Q: The target is an HTH gntR-type domain-containing protein from Clostridia.

Target sequence: MAGRFDTATIKEQVYQILRRELVRQRYEPGEWLQENEIAERLNVSRSPVREALRMLTGEGLLVEIPKKGVYVRKLTEDKIRENFSIRCLLEVNAIQSLHDLQTEAAEALLACLSRECTAYPDRDPWEKQDEESLHALLMRLAGNETAVQIHKKLCDQLLLIRVSALSCQSDAERFLSEHAKIVQYILEGCLERAADLDRAHLLRTQELVLQYVCRK

Starting minibinder: KKISLKEVIKRAIKRQYSEIVKVGGKDDEAEEIMAIVNDPDIDFTEKELLAAYLFLLVLFVRAKSEDEKKKR

Modelled complex:
């Protein structure tokens, strides 16, 4: 009975440790990670480390080069613009599909705004998955599961850069104004206005990310 | 059971007011909003209720920011 309290696999524990270290910038973008060094530091075999690194690669935080290893994703300016372009396309389409919104969806949108405000300034988006964000909720409400998965991968690829850029420059009143107005327009049935506002919001976020990256 | 959008917004208003009180205690502007929203003689539109809710979100952010300053 007592030995049955091992609740997570070694792989899952390694994954959580490495993910937290990545989010907290223990590793620089472009830095190579060594399986053997990680295994030694965490006092585990190389197999669970390899599996955790593959999970992080699948999330877009790391890049695997066969026979060379794994490094922390480093996005060029062009790749950042490409990422936000596709993300914007998906979100605008999702918003414009929200005709005749059910009251349960309206409740979810208002609850989302409240949760985002409640988490500030102690928000740690990396301990709470981005699934709670307004952007993710909009994608889920639109109901295209394929689009949801693509959108999630795009957001994950920007995770490390976005956290750094936004933590230095975001403020609660701007955040509240932009997200709250998007929700306001959706609930009023003004889907084109909501989509235009989300597009502008994403462009602002893109510019903050680019400013951060170009300073390096 | 299906509830109206007005009822959804009214529930959100009550929850958000409760959050304001938890963080900063009594807030005069929030109290005024609650008094107006709860006036039985006024039949608010969905747009008016939503505006009240959004204003309470702003008040919550202010209350939380001031609470953080006091803890410093």
């Amino acid at each position: 009975m007592a030995g049955r309290f091992d609740t997570a696999t070694i792989k899952e524990q390694v994954y959580q440790i490495l993910r937290r270290e990545l989010v907290r910038q223990r590793y620089e973008p472009g830095e190579w990670l060594q399986e053997n060094e990680i295994a030694e530091r965490l006092n585990v075999s190389r197999s669970p480390v390899r599996e955790a690194l593959r999970m992080l690669t699948g999330e877009g935080l790391l890049v695997e080069i066969p026979k060379k290893g794994v490094y922390v994703r480093k996005l060029t300016e062009d790749k950042i613009r490409e990422n936000f372009s596709i993300r914007c396309l998906l979100e605008v389409n999702a918003i414009q599909s929200l005709h005749d919104l059910q009251t349960e969806a309206a409740e979810a949108l208002l609850a989302c705004l409240s949760r985002e405000c409640t988490a500030y300034p102690d928000r740690d988006p990396w301990e709470k998955q981005d699934e709670e964000s307004l952007h993710a909720l909009l994608m889920r409400l639109a109901g295209n599961e394929t689009a949801v998965q693509i959108h999630k991968k795009l957001c994950d690829q920007l995770l490390l850069i976005r956290v750094s850029a936004l933590s230095c420059q975001s403020d609660a009143e701007r955040f509240l104004s932009e997200h709250a107005k998007i929700v306001q327009y959706i609930l009023e049935g003004c889907l084109e206005r909501a989509a235009d506002l989300d597009r502008a919001h994403l462009l602002r976020t893109q510019e903050l990310v680019l400013q951060y990256v170009c300073r390096k | 059971k299906k509830i109206s959008l007005k009822e959804v917004i009214k529930r959100a208003i009550k929850r958000q007011y409760s959050e304001i009180v938890k963080v900063g205690g009594k807030d005069d502007e929030a109290e005024e909003i609650m008094a107006i929203v709860n006036d039985p003689d006024i039949d608010f539109t969905e747009k008016e209720l939503l505006a009240a809710y959004l204003f309470l979100l702003v008040l919550f952010v202010r209350a939380k920011s001031e609470d953080e300053k006091k803890k410093r």

A: All structures and binding outcomes here are computed rather than measured.

Q: What is the expected affinity change for a candidate with the binder substitutions A12R and L57M?

A: A decrease. In the starting binder, A12 on helix 1 rests against target L110, and L57 on helix 3 against target L113 and C117. The longer side chains may crowd this nonpolar patch, but the candidate cannot be placed reliably on the target, so the cause is uncertain. The starting design remains the template for further substitutions.

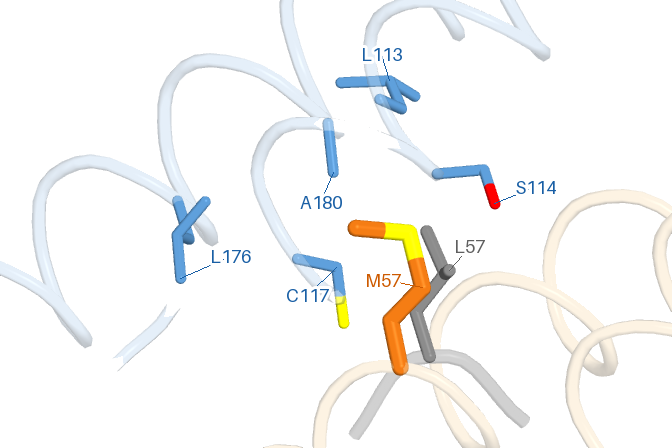
L57M near target L113 and C117, with the old side chain gray, the new one orange and target residues blue. Only one of the repeated predictions is pictured each time, with dashes for its possible hydrogen bonds; the text follows the consensus of the predictions, so the two can differ.

Q: Gain, loss or no change from L54E?

A: A large predicted gain. The leucine on helix 3 lies against target A180 and Q184. Glutamate keeps the A180 contact while adding a hydrogen bond to target S177 and a salt bridge with K181, so it seems better matched to this partly polar surface. Binder R62 also pairs with target E173, and binder V61 reaches target L176. This candidate becomes the template.

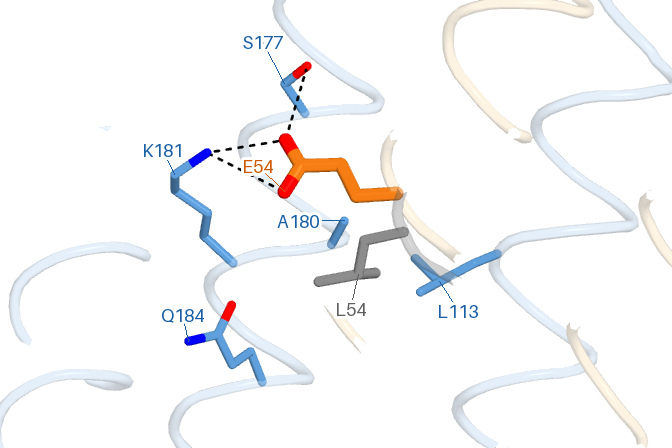
L54E beside target S177, A180, K181 and Q184.

Q: Claim: the V61H candidate is a better binder than the template. Agree or disagree?

A: Disagree; it is predicted to bind worse. V61 on helix 3 sits among target Y120, E173 and L176, and histidine retains only E173. Its larger, more polar ring probably fits this space less well than compact valine.

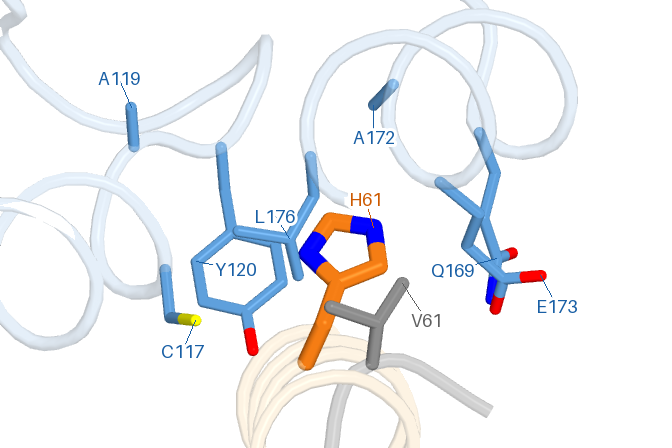
V61H among target Y120, E173 and L176.

Q: Is the L50A candidate expected to keep, gain or lose binding?

A: It is likely to lose binding. L50 on helix 3 spans target Q184 and L187, whereas alanine reaches only Q184. Giving up the hydrophobic contact with L187 is a plausible cost.

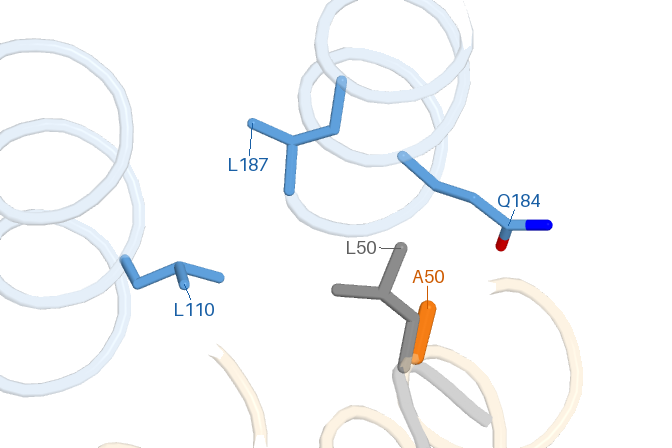
L50A next to target Q184 and L187.

Q: What affinity change is expected from R15F with E54P?

A: A large decrease. R15 on helix 1 only grazes target E107, and phenylalanine meets target S114 instead. Proline at 54 still touches target A180, but the bonds to S177 and K181 disappear. Proline also lacks the backbone hydrogen that helps hold a helix together. That makes E54P suspect, though the substitutions are not separated here.

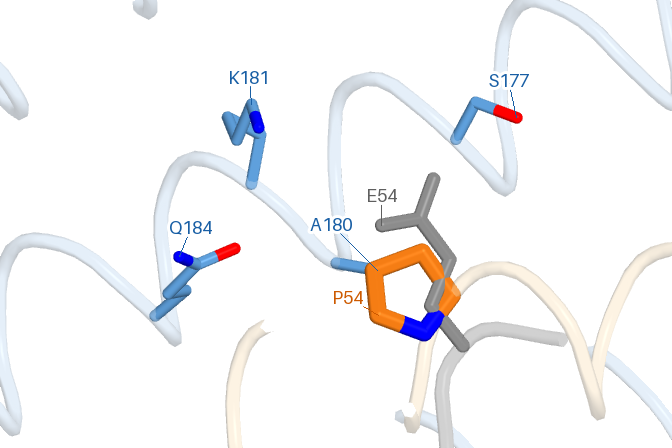
E54P facing target S177, A180 and K181.

Q: Gain, loss or no change from V8A with L50I?

A: A predicted loss. Position 8 on helix 1 still touches target E107, and position 50 still touches target Q184 and L187. With the partners unchanged, the contacts do not explain the result.

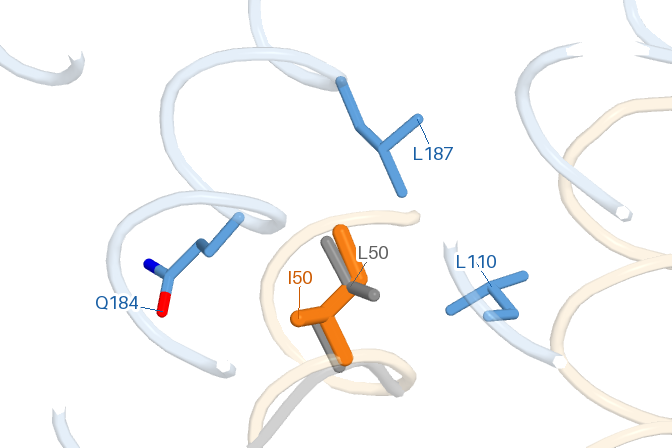
L50I alongside target Q184 and L187.

Q: Claim: L57I with F60L improves on the template. Agree or disagree?

A: Disagree; modelled binding is far worse. Isoleucine at 57 keeps target L113 and C117 and adds A180. F60, about a turn along helix 3, covers target C117 and T118, while leucine covers only C117. The broad aromatic face may matter, but either substitution could be responsible.

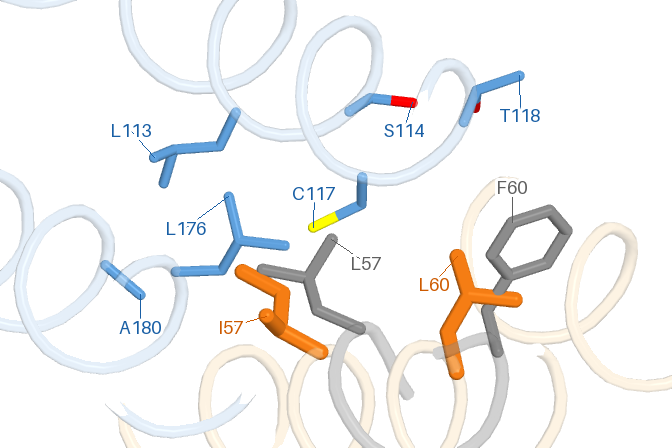
L57I and F60L with target L113, C117, T118 and A180.

Q: Should a candidate carrying F60W and V61A keep, gain or lose binding?

A: It is expected to lose a great deal. Tryptophan preserves the contacts with target C117 and T118 and adds a hydrogen bond to the C117 backbone. Alanine at 61 gives up valine's seat among target Y120, E173 and L176, merely brushing C117 and L176. A gap at 61, excess bulk at 60, or both may outweigh the new bond.

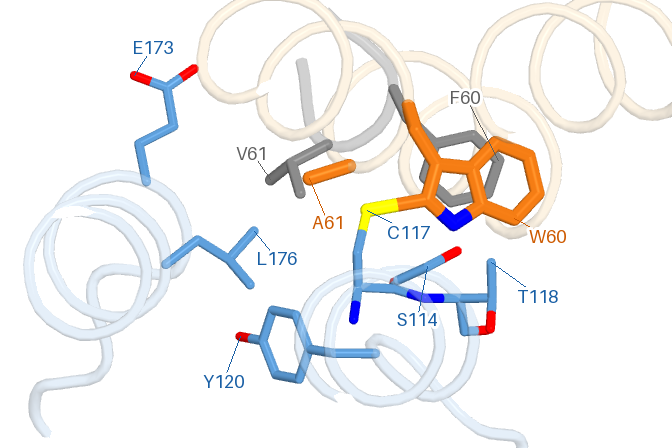
F60W and V61A near target C117, T118, Y120, E173 and L176.

Q: What is the expected affinity change for E54R with R62M?

A: A large decrease. Arginine at 54 lies along target A180, K181 and Q184 and hydrogen bonds to Q184, but it loses the S177 bond and puts a positive charge beside positive K181. Methionine at 62, also on helix 3, reduces the salt bridge with target E173 to a faint touch. Both substitutions remove a pairing of opposite charges, which probably accounts for the drop.

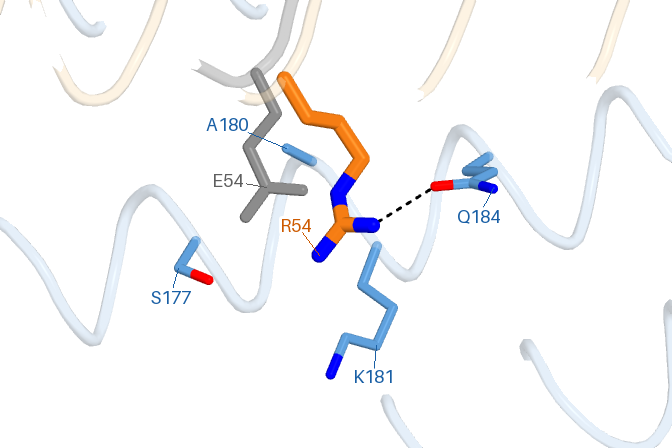
E54R beside target S177, A180, K181 and Q184.

Q: Gain, loss or no change from L50A with F60H?

A: A large computed loss. Alanine again falls short of target L187, and histidine keeps target C117 but loses T118. L50A alone carries a milder penalty, which suggests that the smaller, more polar ring at 60 adds to the damage.

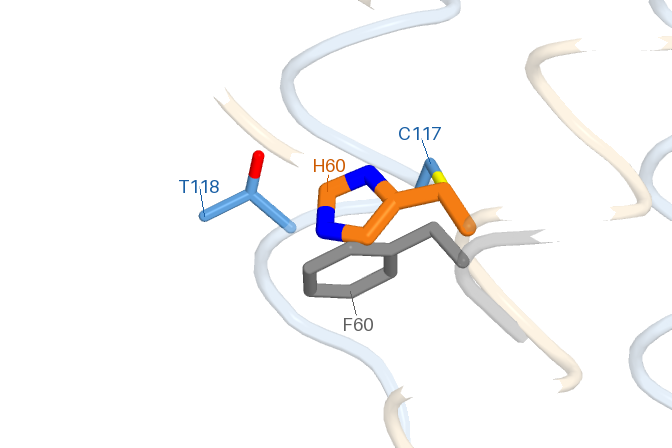
F60H against target C117 and T118.

Q: Claim: L57I alone makes a better binder than the template. Agree or disagree?

A: Disagree; it is predicted to bind far worse. Both isomers touch target L113 and C117, but the hydrogen bond from binder Q16 to target S114 is lost. Isoleucine branches closer to the backbone and may shift how the helices settle. This substitution could by itself explain the earlier result with F60L, leaving the effect of F60L unresolved.

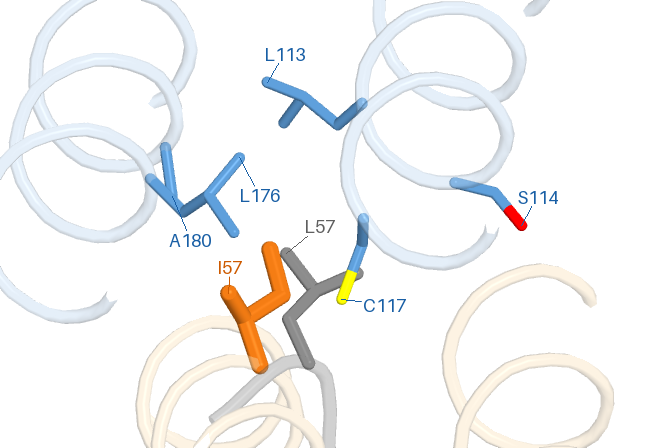
L57I near target L113, S114 and C117.

Q: Is E54A expected to keep, gain or lose binding?

A: It is likely to lose heavily. Alanine makes only slight contact with target A180 and cannot bond to the side chains of S177 or K181. Since alanine suits helices well, the result suggests that glutamate's advantage comes from its own interactions, beyond simply removing the original leucine.

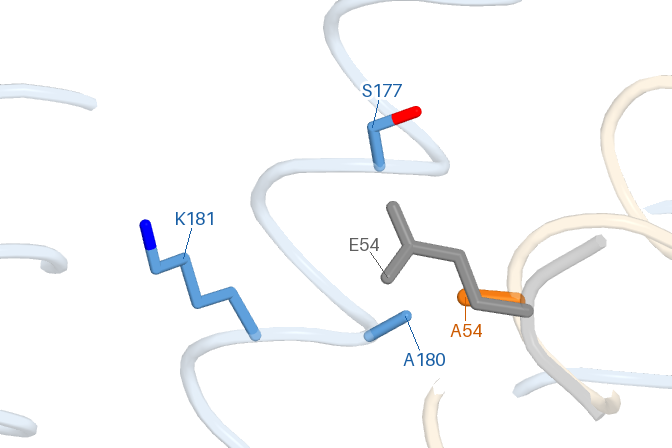
E54A opposite target S177, A180 and K181.

Q: What affinity change is expected from G24A with E68I?

A: An increase. E68 on helix 3 has no stable target partner in the template, while isoleucine rests on target P121, a nonpolar ring in a loop. Nearby, binder K64 gains contact with target Y120, and binder S65 hydrogen bonds to it, although binder V61 lets go of target L176. Position 24 makes no lasting target contact before or after, but alanine may steady helix 1. The credit cannot be divided, and both substitutions join L54E in the template.

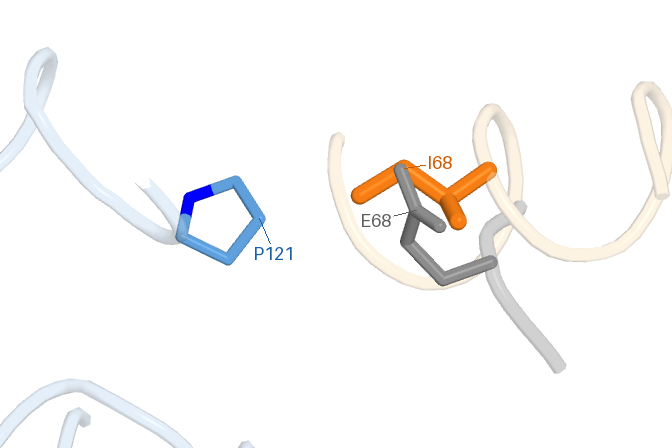
E68I next to target P121.

Q: Gain, loss or no change from V61H with I68L?

A: A large predicted loss. Histidine at 61 keeps target E173 but loses Y120, and leucine at 68 does not hold target P121. The salt bridge from binder E54 to target K181 also goes. Both substitutions appear to loosen the grip on the target loop.

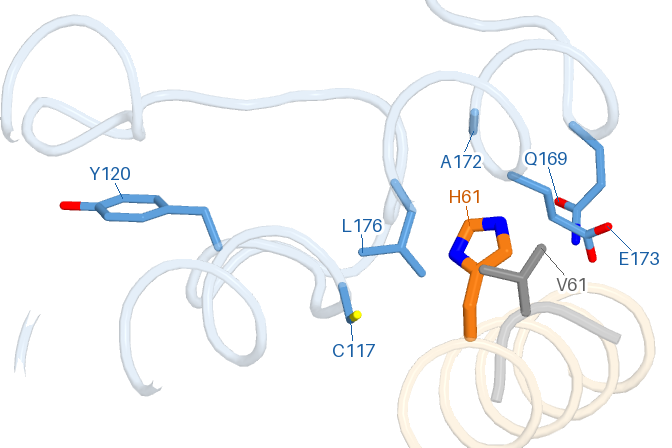
V61H with target Y120, E173 and L176.

Q: Claim: V61H alone improves on the template that now carries I68. Agree or disagree?

A: Disagree; its computed binding is far worse. Valine's contacts with target Y120 and E173 give way to glancing touches on those residues and on C117, A172 and L176. Binder E19, L50 and V58 also lose target T118, L187 and E173, respectively, suggesting that the ring unsettles the wider interface. V61H is enough for a large predicted loss, so the cost of I68L remains unknown.

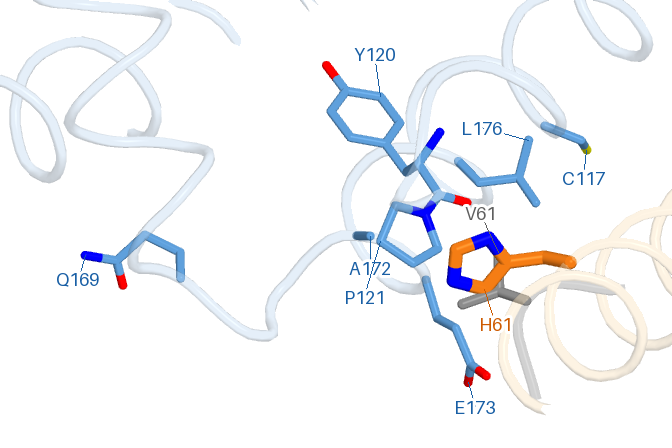
V61H surrounded by target C117, Y120, A172, E173 and L176.

Q: Which design is best overall?

A: The one carrying G24A, L54E and E68I. It is predicted to bind far better than the starting design, and its interface is modelled with confidence.

Final sequence: KKISLKEVIKRAIKRQYSEIVKVAGKDDEAEEIMAIVNDPDIDFTEKELLAAYEFLLVLFVRAKSEDIKKKR

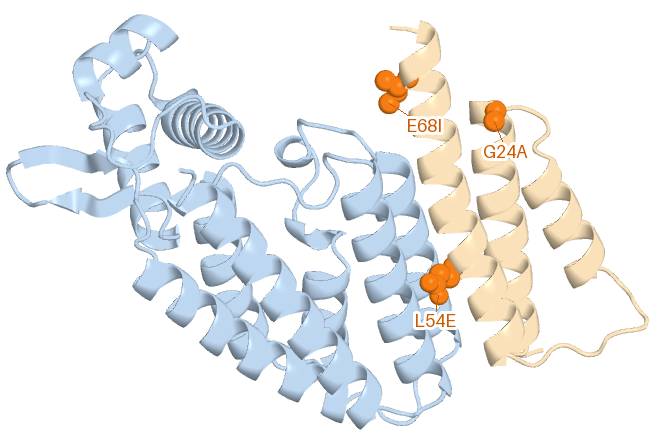
The final complex, with the target pale blue, the binder pale orange and the side chains from G24A, L54E and E68I as orange spheres.

Q: What does this target want from a binder?

A: The predictions favor an interface carried by binder helix 3, with a hydrophobic middle. That means leucine at 50 reaching target L187, leucine at 57 on target L113 and C117, phenylalanine at 60 over target C117 and T118, and compact valine at 61 by target Y120 and E173. Binder A12 and Y53 add contact with target L110, and binder Q16 bonds to target S114, though their separate contributions are untested.

Around that middle, they favor complementary charges: above all glutamate at 54 facing target S177 and K181 and, less certainly, arginine at 62 facing target E173. Isoleucine at 68 on target P121 is favored together with alanine at 24.

They disfavor giving up the glutamate at 54, shortening 50 to alanine, and placing isoleucine at 57 or histidine at 61. Shape appears to count along with hydrophobicity, since even exchanging leucine for its isomer can sharply lower predicted binding.